Mutating a minibinder against a Nocardioides DUF488 protein

The site on this target, a DUF488 domain-containing protein from unclassified Nocardioides, posed a problem of mixed chemistry. Arginines and glutamates lay among aromatic rings and prolines, many of them on loops, so a binder had to cover nonpolar surface without stranding charges away from water.

Target sequence: MFTLHTTSYRHFNPRMGTAIRTSIGHPRWRLPYALDIKLTELMPSRAMLNLPYGEYEDRYLRQLEEVGVEHLEQRFQAIAVAVADTRLVLLCFESLAEPGDWCHRRMFADWWEVQTGEPVRERRGAR

Starting minibinder, 85 residues: NKSIEERVRELARELAERLIEEFGYDRDEVSAALGNASPYEQADIVLSFLYSIMLAAFENPEKAEEAEEADRLMDRLEKLMGYHR

Co-folded model of the target and the binder:
Amino acid sequence: MFTLHTTSYRHFNPRMGTAIRTSIGHPRWRLPYALDIKLTELMPSRAMLNLPYGEYEDRYLRQLEEVGVEHLEQRFQAIAVAVADTRLVLLCFESLAEPGDWCHRRMFADWWEVQTGEPVRERRGAR
Amino acid sequence: NKSIEERVRELARELAERLIEEFGYDRDEVSAALGNASPYEQADIVLSFLYSIMLAAFENPEKAEEAEEADRLMDRLEKLMGYHR
Repeated sequence: MFTLHTTSYRHFNPRMGTAIRTSIGHPRWRLPYALDIKLTELMPSRAMLNLPYGEYEDRYLRQLEEVGVEHLEQRFQAIAVAVADTRLVLLCFESLAEPGDWCHRRMFADWWEVQTGEPVRERRGAR
Repeated sequence: NKSIEERVRELARELAERLIEEFGYDRDEVSAALGNASPYEQADIVLSFLYSIMLAAFENPEKAEEAEEADRLMDRLEKLMGYHR
């Protein structure tokens, strides 16, 4: 049993749950929380990084289809057990504060909701 | 014409000046922290200062407006550095 949320590295608060990195890079600034867990399955490829939104989304969703919901459910459940915390928070860099901002974490979240019926909300209020 | 690395240094220094002039940081402290570091290292140092402003707002809602500005400045610098995805 687990729940999923998304946010950015700079908006994350340890009270939200367990931080999971989904960006290729690790934040270089000092974090006041542990960021020991990454999910390579949810990372974009380096080849995608400079693609425009449409191409990026097409490739990322194809990646998610190849990984599969069942595999990800097993991964999330295993992480929740390992850290003794059912609240998993998927992180990347983008603040999503400006019109037109986008990122793969929200593409994952929308895809997951379509696949499972479970919403994956962004934690920074009503963005 | 300018390289991305040159643009990163320029923005990092611009934001360091804003840290001093608008956020009240000590000029000698900021200057010493930046030192002769490379453009990406200076940018990371500036991001650390900006992030400290956001952290202060977690415990003090009165600083929300200041934290929103810091968030926007971090976002500008991170986008230029290629921190995304």

All structures and outcomes here were computed, with each verdict resting on a prediction model's rating of the interface and not on an experiment.

The starting binder met the target mainly through its third and fourth helices and its C-terminal loop. Each mutant was made from, and compared with, the baseline, meaning the best design up to that point.

E78R, in the binder's fourth helix, gave a far poorer predicted binder. Glu78 had formed a salt bridge with target Arg10 and rested against target Trp29, whereas the mutant could not be placed on the target with confidence. Reversing the charge probably set one arginine against another, and Glu78 was kept.

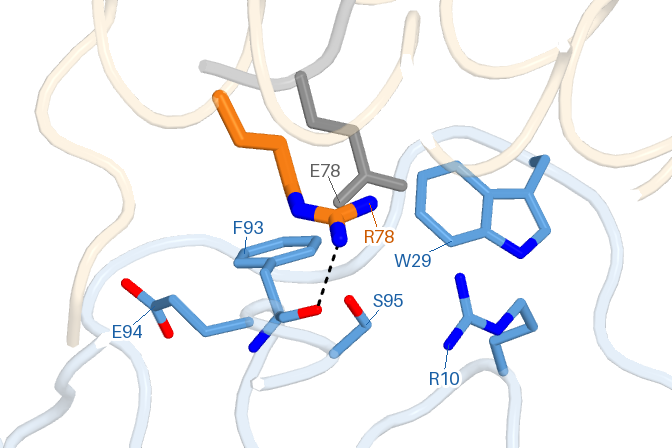
Close-up of E78R, with the old side chain in gray, the new one in orange, and target Arg10, Trp29 and Phe93 among the residues in blue. These views use one predicted model apiece and draw its polar contacts as dashes; a bond that most other predictions lack is treated as absent in the text.

Y51F and M54E in the third helix, combined with E78L, lowered predicted affinity greatly. In the baseline, Tyr51 lay against target Arg10, Trp29 and Pro32, and Met54 against Arg10 and His11. The mutant, which yielded no reliable complex, lacked both the tyrosine hydroxyl and the Glu78 carboxylate and carried a charge in place of methionine. The blame could not be divided among these changes.

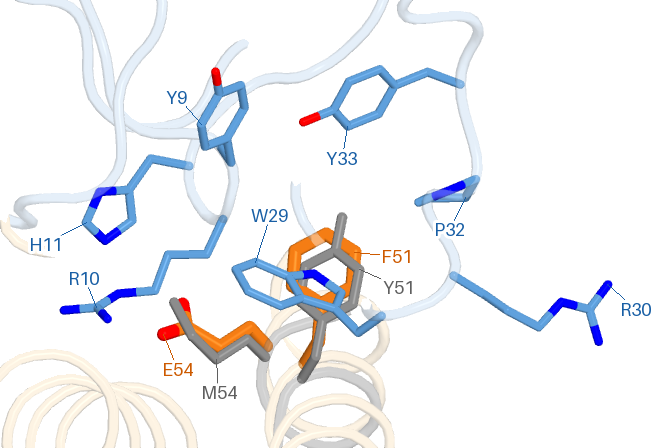
Y51F and M54E are shown with target Arg10, His11, Trp29 and Pro32.

K79R, in the fourth helix, left predicted affinity about the same. Arginine made the same salt bridge to target Asp101 as lysine, suggesting that either long, positive side chain would serve. Binder Tyr51 meanwhile traded its contact with target Trp29 for a hydrogen bond to the Phe12 backbone. The baseline retained lysine.

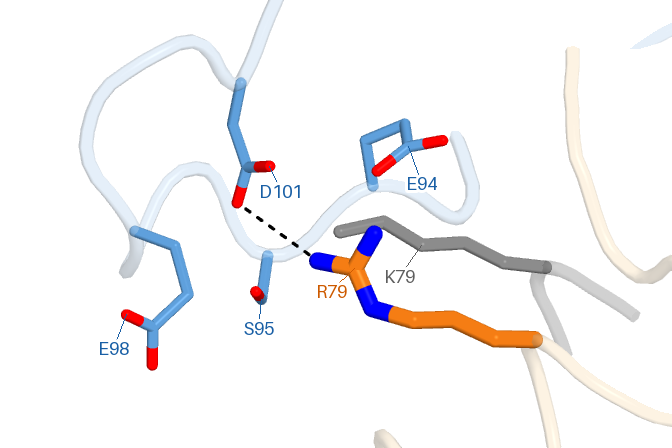
K79R is shown with target Glu94, Ser95, Glu98 and Asp101.

The Y51K mutant was expected to be a much weaker binder. With the ring that had spanned target Arg10, Trp29 and Pro32 gone, no dependable binding arrangement emerged. Lysine offers no broad, flat face, and its charge was probably unwelcome beside Arg10.

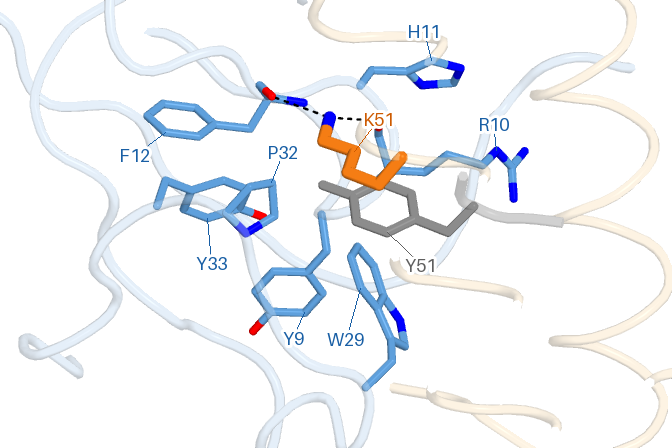
Y51K is shown among target residues including Arg10, Trp29 and Pro32.

Predicted affinity was also far lower with M74E, in the fourth helix. Met74 had nestled against target Arg10 and Trp29, and the mutant's position on the target was uncertain. An acid might seem suited to an arginine, but this one may have been partly buried by the tryptophan and crowded by the binder's own Asp71, Asp75 and Glu78.

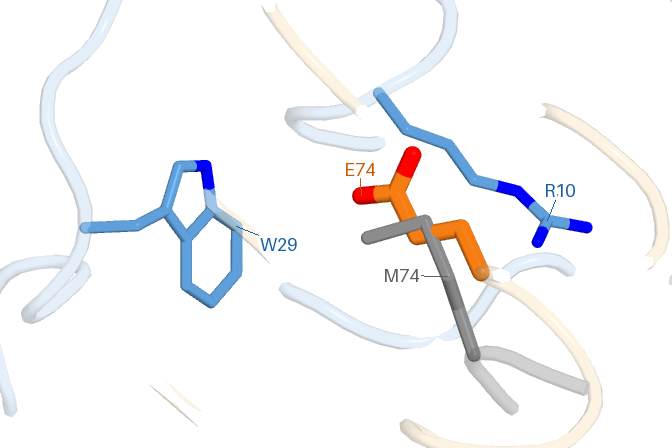
M74E is shown beside target Arg10 and Trp29.

M74L, E78A and R85K together made a much poorer predicted binder, with no trustworthy structure for the complex. The binder's terminal Arg85 had lain against target Pro44, Tyr56 and Trp102, with its backbone hydrogen-bonded to Ile24 and Glu94. Losing the Glu78 salt bridge to target Arg10 was a plausible cause, though the changes at positions 74 and 85 could also have contributed.

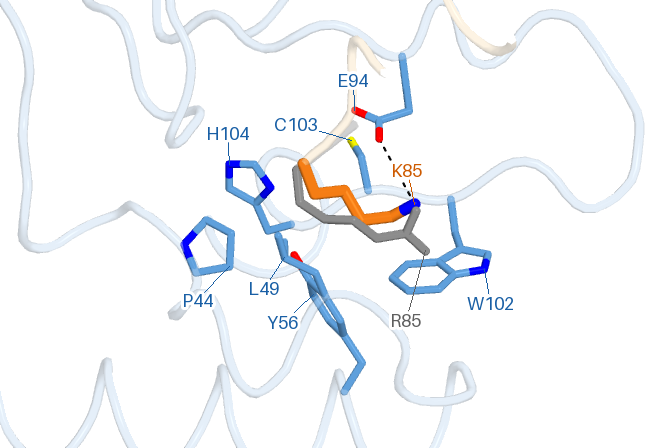
R85K is shown with target Pro44, Tyr56, Glu94 and Trp102.

L55N, in the third helix, raised predicted affinity. Leu55 had leaned on target Pro32, while Asn55 formed a hydrogen bond with target Asn13. Nearby, binder Tyr51 left target Trp29 for Tyr33 and the Phe12 backbone, and binder Asp44 came against Trp29. A small amide seemed to suit this partly polar spot, and the mutant became the baseline.

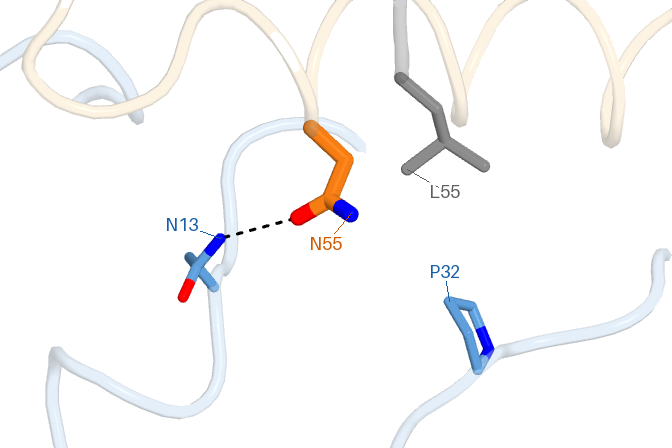
L55N is shown with target Asn13 and Pro32.

Adding E59H, D71Y and R85K produced a design expected to bind far more weakly. Glu59, in the loop after the third helix, had paired with target Arg15. Asp71, in the fourth helix, had formed salt bridges with target Arg10 and Arg124 and a hydrogen bond with His11. No convincing complex was found, perhaps because these arginines lost their acidic partners. R85K had again come with other mutations, so its own effect remained unknown.

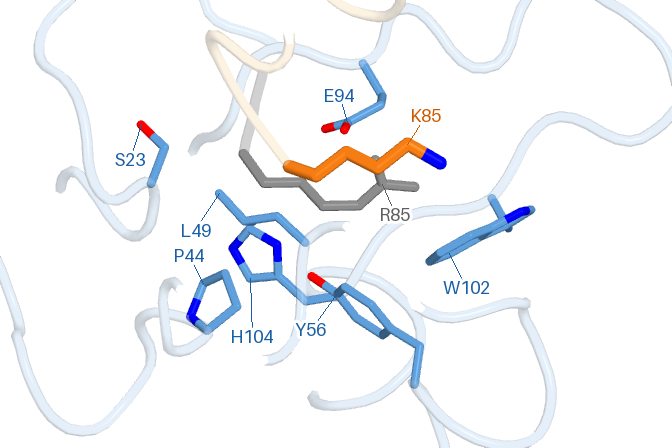
R85K is shown with target Leu49, Tyr56, Glu94, Trp102 and His104.

M54L alone gave a poorer predicted binder and was set aside. Methionine had reached both Arg10 and His11 of the target, but the shorter, branched leucine reached only Arg10. Binder Met74 also lost target Trp29, and Arg85 lost contact with His104 and its hydrogen bond to Trp102. These losses apparently outweighed a new hydrogen bond from binder Asp75 to target Ser95.

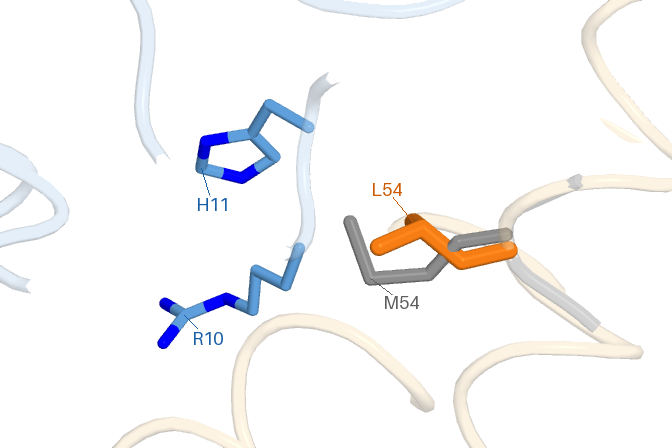
M54L is shown beside target Arg10 and His11.

With E78D, predicted affinity was lower. Aspartate preserved the salt bridge to target Arg10 but, being one methylene shorter, no longer touched Trp29. Binder Ser48 and Tyr51 also lost hydrogen bonds to the target backbone. Negative charge alone therefore appeared insufficient at position 78.

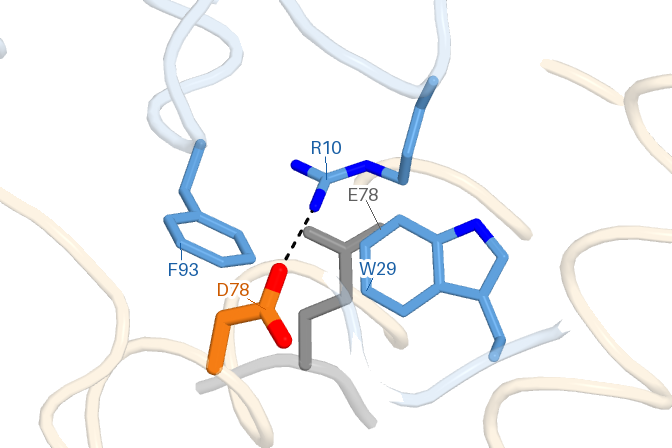
E78D is shown with target Arg10, Trp29 and Phe93.

The E78V mutant was likewise expected to be a weaker binder. Valine kept the contact with target Trp29 but could form no salt bridge, and binder Asn55 lost its hydrogen bond to target Asn13. Read alongside E78D, this suggested that glutamate did two jobs, with its methylenes meeting the tryptophan and its carboxylate the arginine. Glu78 stayed in the baseline.

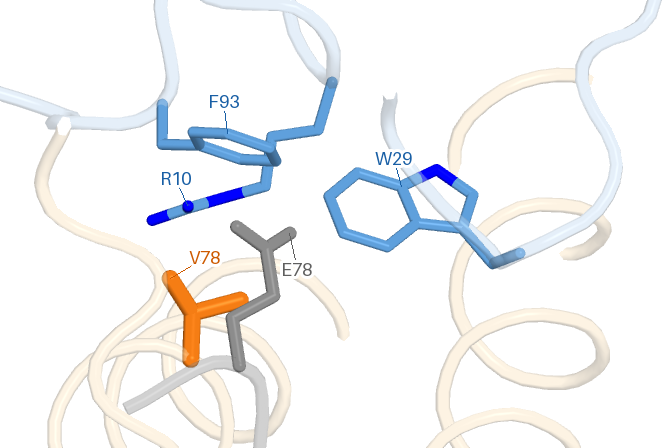
E78V is shown with target Arg10, Trp29 and Phe93.

M74A and M81S in the fourth helix, together with R85E, gave a far better predicted binder. Ala74 still touched target Arg10 but no longer Trp29. Met81 had only grazed target Arg28, whereas Ser81 hydrogen-bonded to it through the binder backbone. Glu85 gave up much of the arginine's network, including a salt bridge to target Glu94, and instead lay against Ser23 and His104 with a hydrogen bond to the Ile24 backbone.

Binder Tyr51 also shifted, gaining target Tyr9, Trp29 and Leu31 while leaving Phe12 and Tyr33. Smaller side chains may have let the helices settle more closely, but no single mutation could be credited. All three were carried forward.

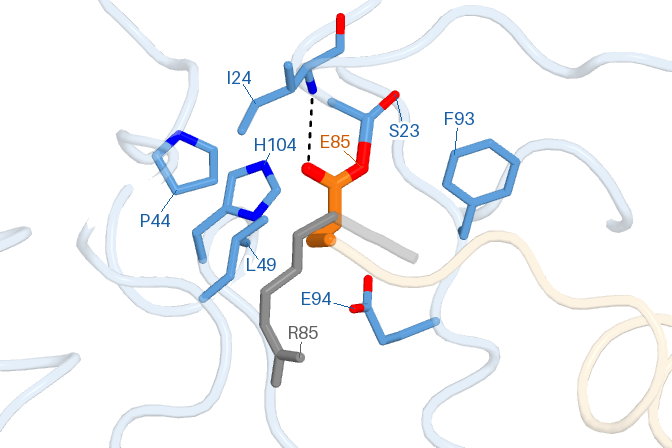
R85E is shown with target Ser23, Ile24, Glu94 and His104.

F58L, in the loop after the third helix, lowered predicted affinity. Phe58 had covered target Asn13, Arg15 and Met16, while leucine covered only Asn13 and made a backbone hydrogen bond to Arg15. Binder Asn55 also lost its hydrogen bonding to Asn13. The ring probably supplied a breadth of contact that leucine could not match.

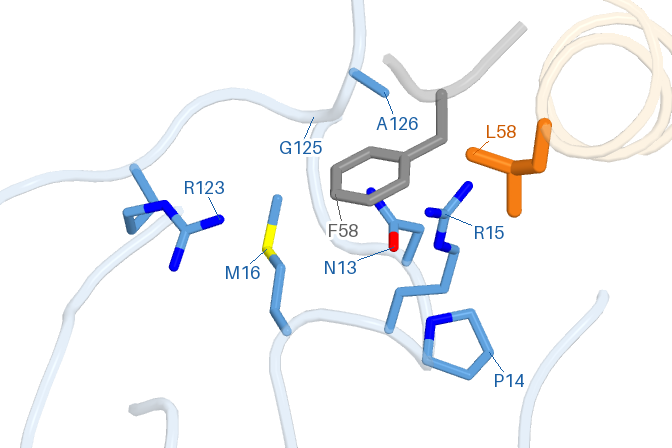
F58L is shown with target Asn13, Arg15 and Met16.

The combination of D44W, N60F and Y83K was a poorer predicted binder. In the third helix, Trp44 still touched target Arg28 and Trp29 but lacked the aspartate's salt bridge to Arg28. In the terminal loop, Tyr83 had lain along target His26 to Trp29 and against Phe93, whereas Lys83 found no lasting partner. Loop position 60 had no steady contact before or after, so the other two mutations were the likelier causes.

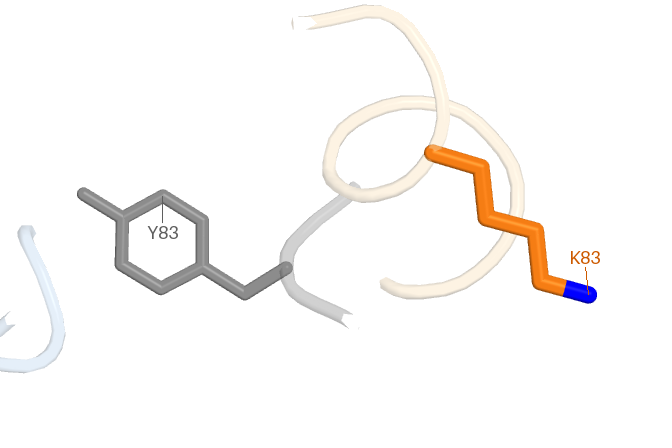
Y83K is shown with the old binder laid onto the new pose and no target residue near enough to be drawn.

M54L, tried again on the baseline that now held Ala74, Ser81 and Glu85, raised predicted affinity and was kept. Here Met54 touched only target Arg10, and leucine did the same, so there was no His11 contact to lose as there had been earlier. That might account for the absence of a penalty, although the contacts did not explain the gain. The same mutation had opposite outcomes in two backgrounds.

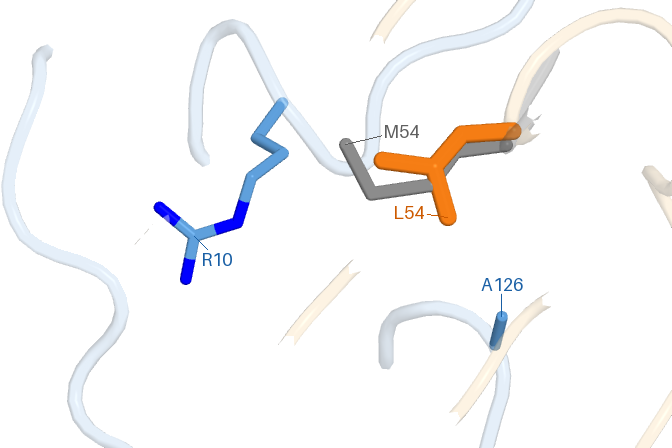
M54L is shown with target Arg10 and Ala126.

A mutant carrying N55F, F58E and H84R was expected to be a weaker binder. Phe55 spread over target Pro14, Pro32 and Tyr33 but lost the backbone hydrogen bond to Asn13. Glu58 kept target Asn13 and reached Gly125 and the Ala126 backbone, abandoning Arg15 and Met16. Position 84, in the terminal loop, only brushed the target in either form. The new contacts seemed a poor exchange for those of Asn55 and Phe58, though the effects were not separated.

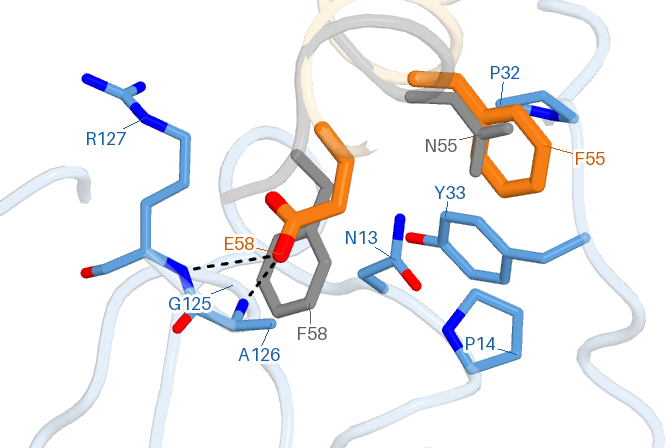
F58E and N55F are shown with target Asn13, Pro14, Pro32, Tyr33 and Ala126.

Predicted affinity fell with F58Q. Glutamine touched target Asn13 and hydrogen-bonded to the Phe12 backbone, but it did not cover Arg15 or Met16, and binder Asn55 lost its backbone hydrogen bond to Asn13. As with leucine and glutamate here, a new hydrogen bond apparently did not replace the ring.

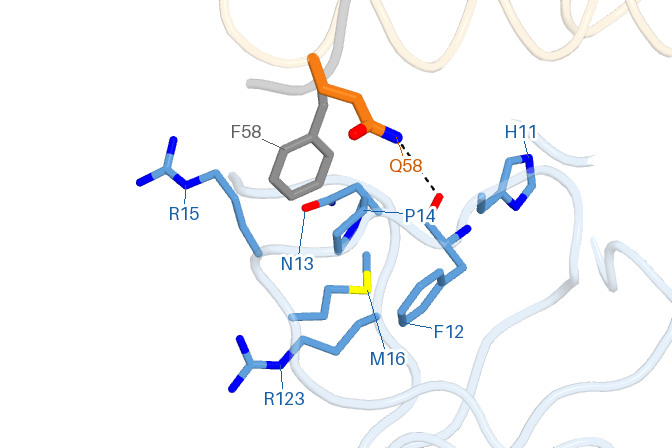
F58Q is shown with target Phe12, Asn13, Arg15 and Met16.

Y51W made a far poorer predicted binder. Tryptophan still met target Tyr9, Arg10, Trp29 and Leu31, but lost the tyrosine's contact with Pro32 and its hydrogen bond to Trp29. Binder Asp44, Asp75 and Glu78 also lost their packing against target Arg28, Arg10 and Trp29, respectively. The larger ring may have wedged the surfaces apart, so aromatic character alone did not seem enough.

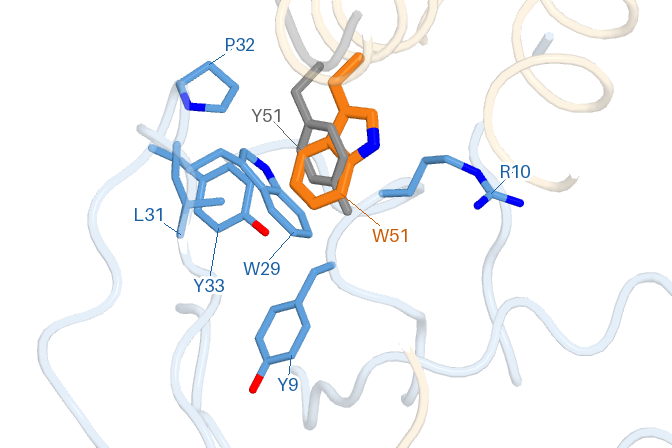
Y51W is shown with target Tyr9, Arg10, Trp29, Leu31 and Pro32.

Y40E, N55R and E59T together lowered predicted affinity. Glu40, in the third helix, gained a salt bridge to target Arg28, which tyrosine had scarcely reached. Arg55 touched target Pro14 and Pro32 and hydrogen-bonded to the Pro32 backbone, but the bond to Asn13 was gone. Thr59 touched target Arg15 without the glutamate's salt bridge. The losses at positions 55 and 59 may have outweighed the gains, and the baseline stood.

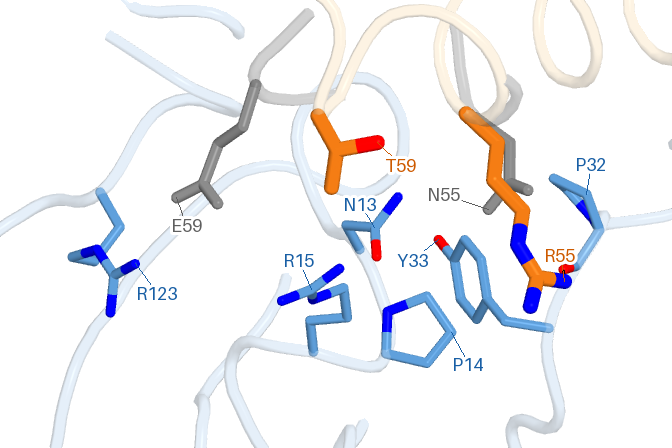
N55R and E59T are shown with target Asn13, Pro14, Arg15 and Pro32.

The best design overall carried M54L, L55N, M74A, M81S and R85E. It had a confidently modelled interface and was expected to be a much stronger binder than the starting design.

Final sequence: NKSIEERVRELARELAERLIEEFGYDRDEVSAALGNASPYEQADIVLSFLYSILNAAFENPEKAEEAEEADRLADRLEKLSGYHE

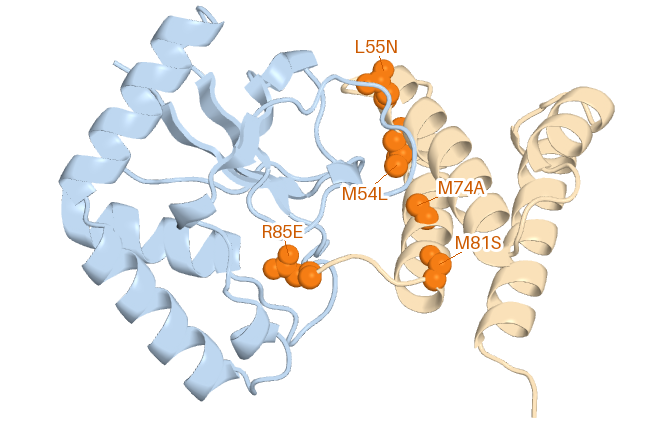
The whole final complex is shown with the target in pale blue, the binder in pale orange and the side chains that differ from the start as orange spheres.

The predictions favored a binder built around target Arg10 and Trp29. Binder Asp71, Asp75 and Glu78 surrounded the arginine with negative charge, and glutamate outperformed both a shorter acid and a nonpolar residue at position 78. Tyr51 spanned both target residues, while Leu47 and Asp44 covered Trp29 and Asp44 also paired with Arg28. Along target Asn13 to Met16, the preferred binder residues were a small amide at 55, an aromatic ring at 58 and, less certainly, an acid at 59. Small residues at 74 and 81 and glutamate at 85 were favored as a set, and leucine at 54 only once that set was present.

The predictions disfavored positive charge at 51 or 78, a bulkier ring at 51, an acid at 74, and giving up the ring at 58, even in return for a hydrogen bond.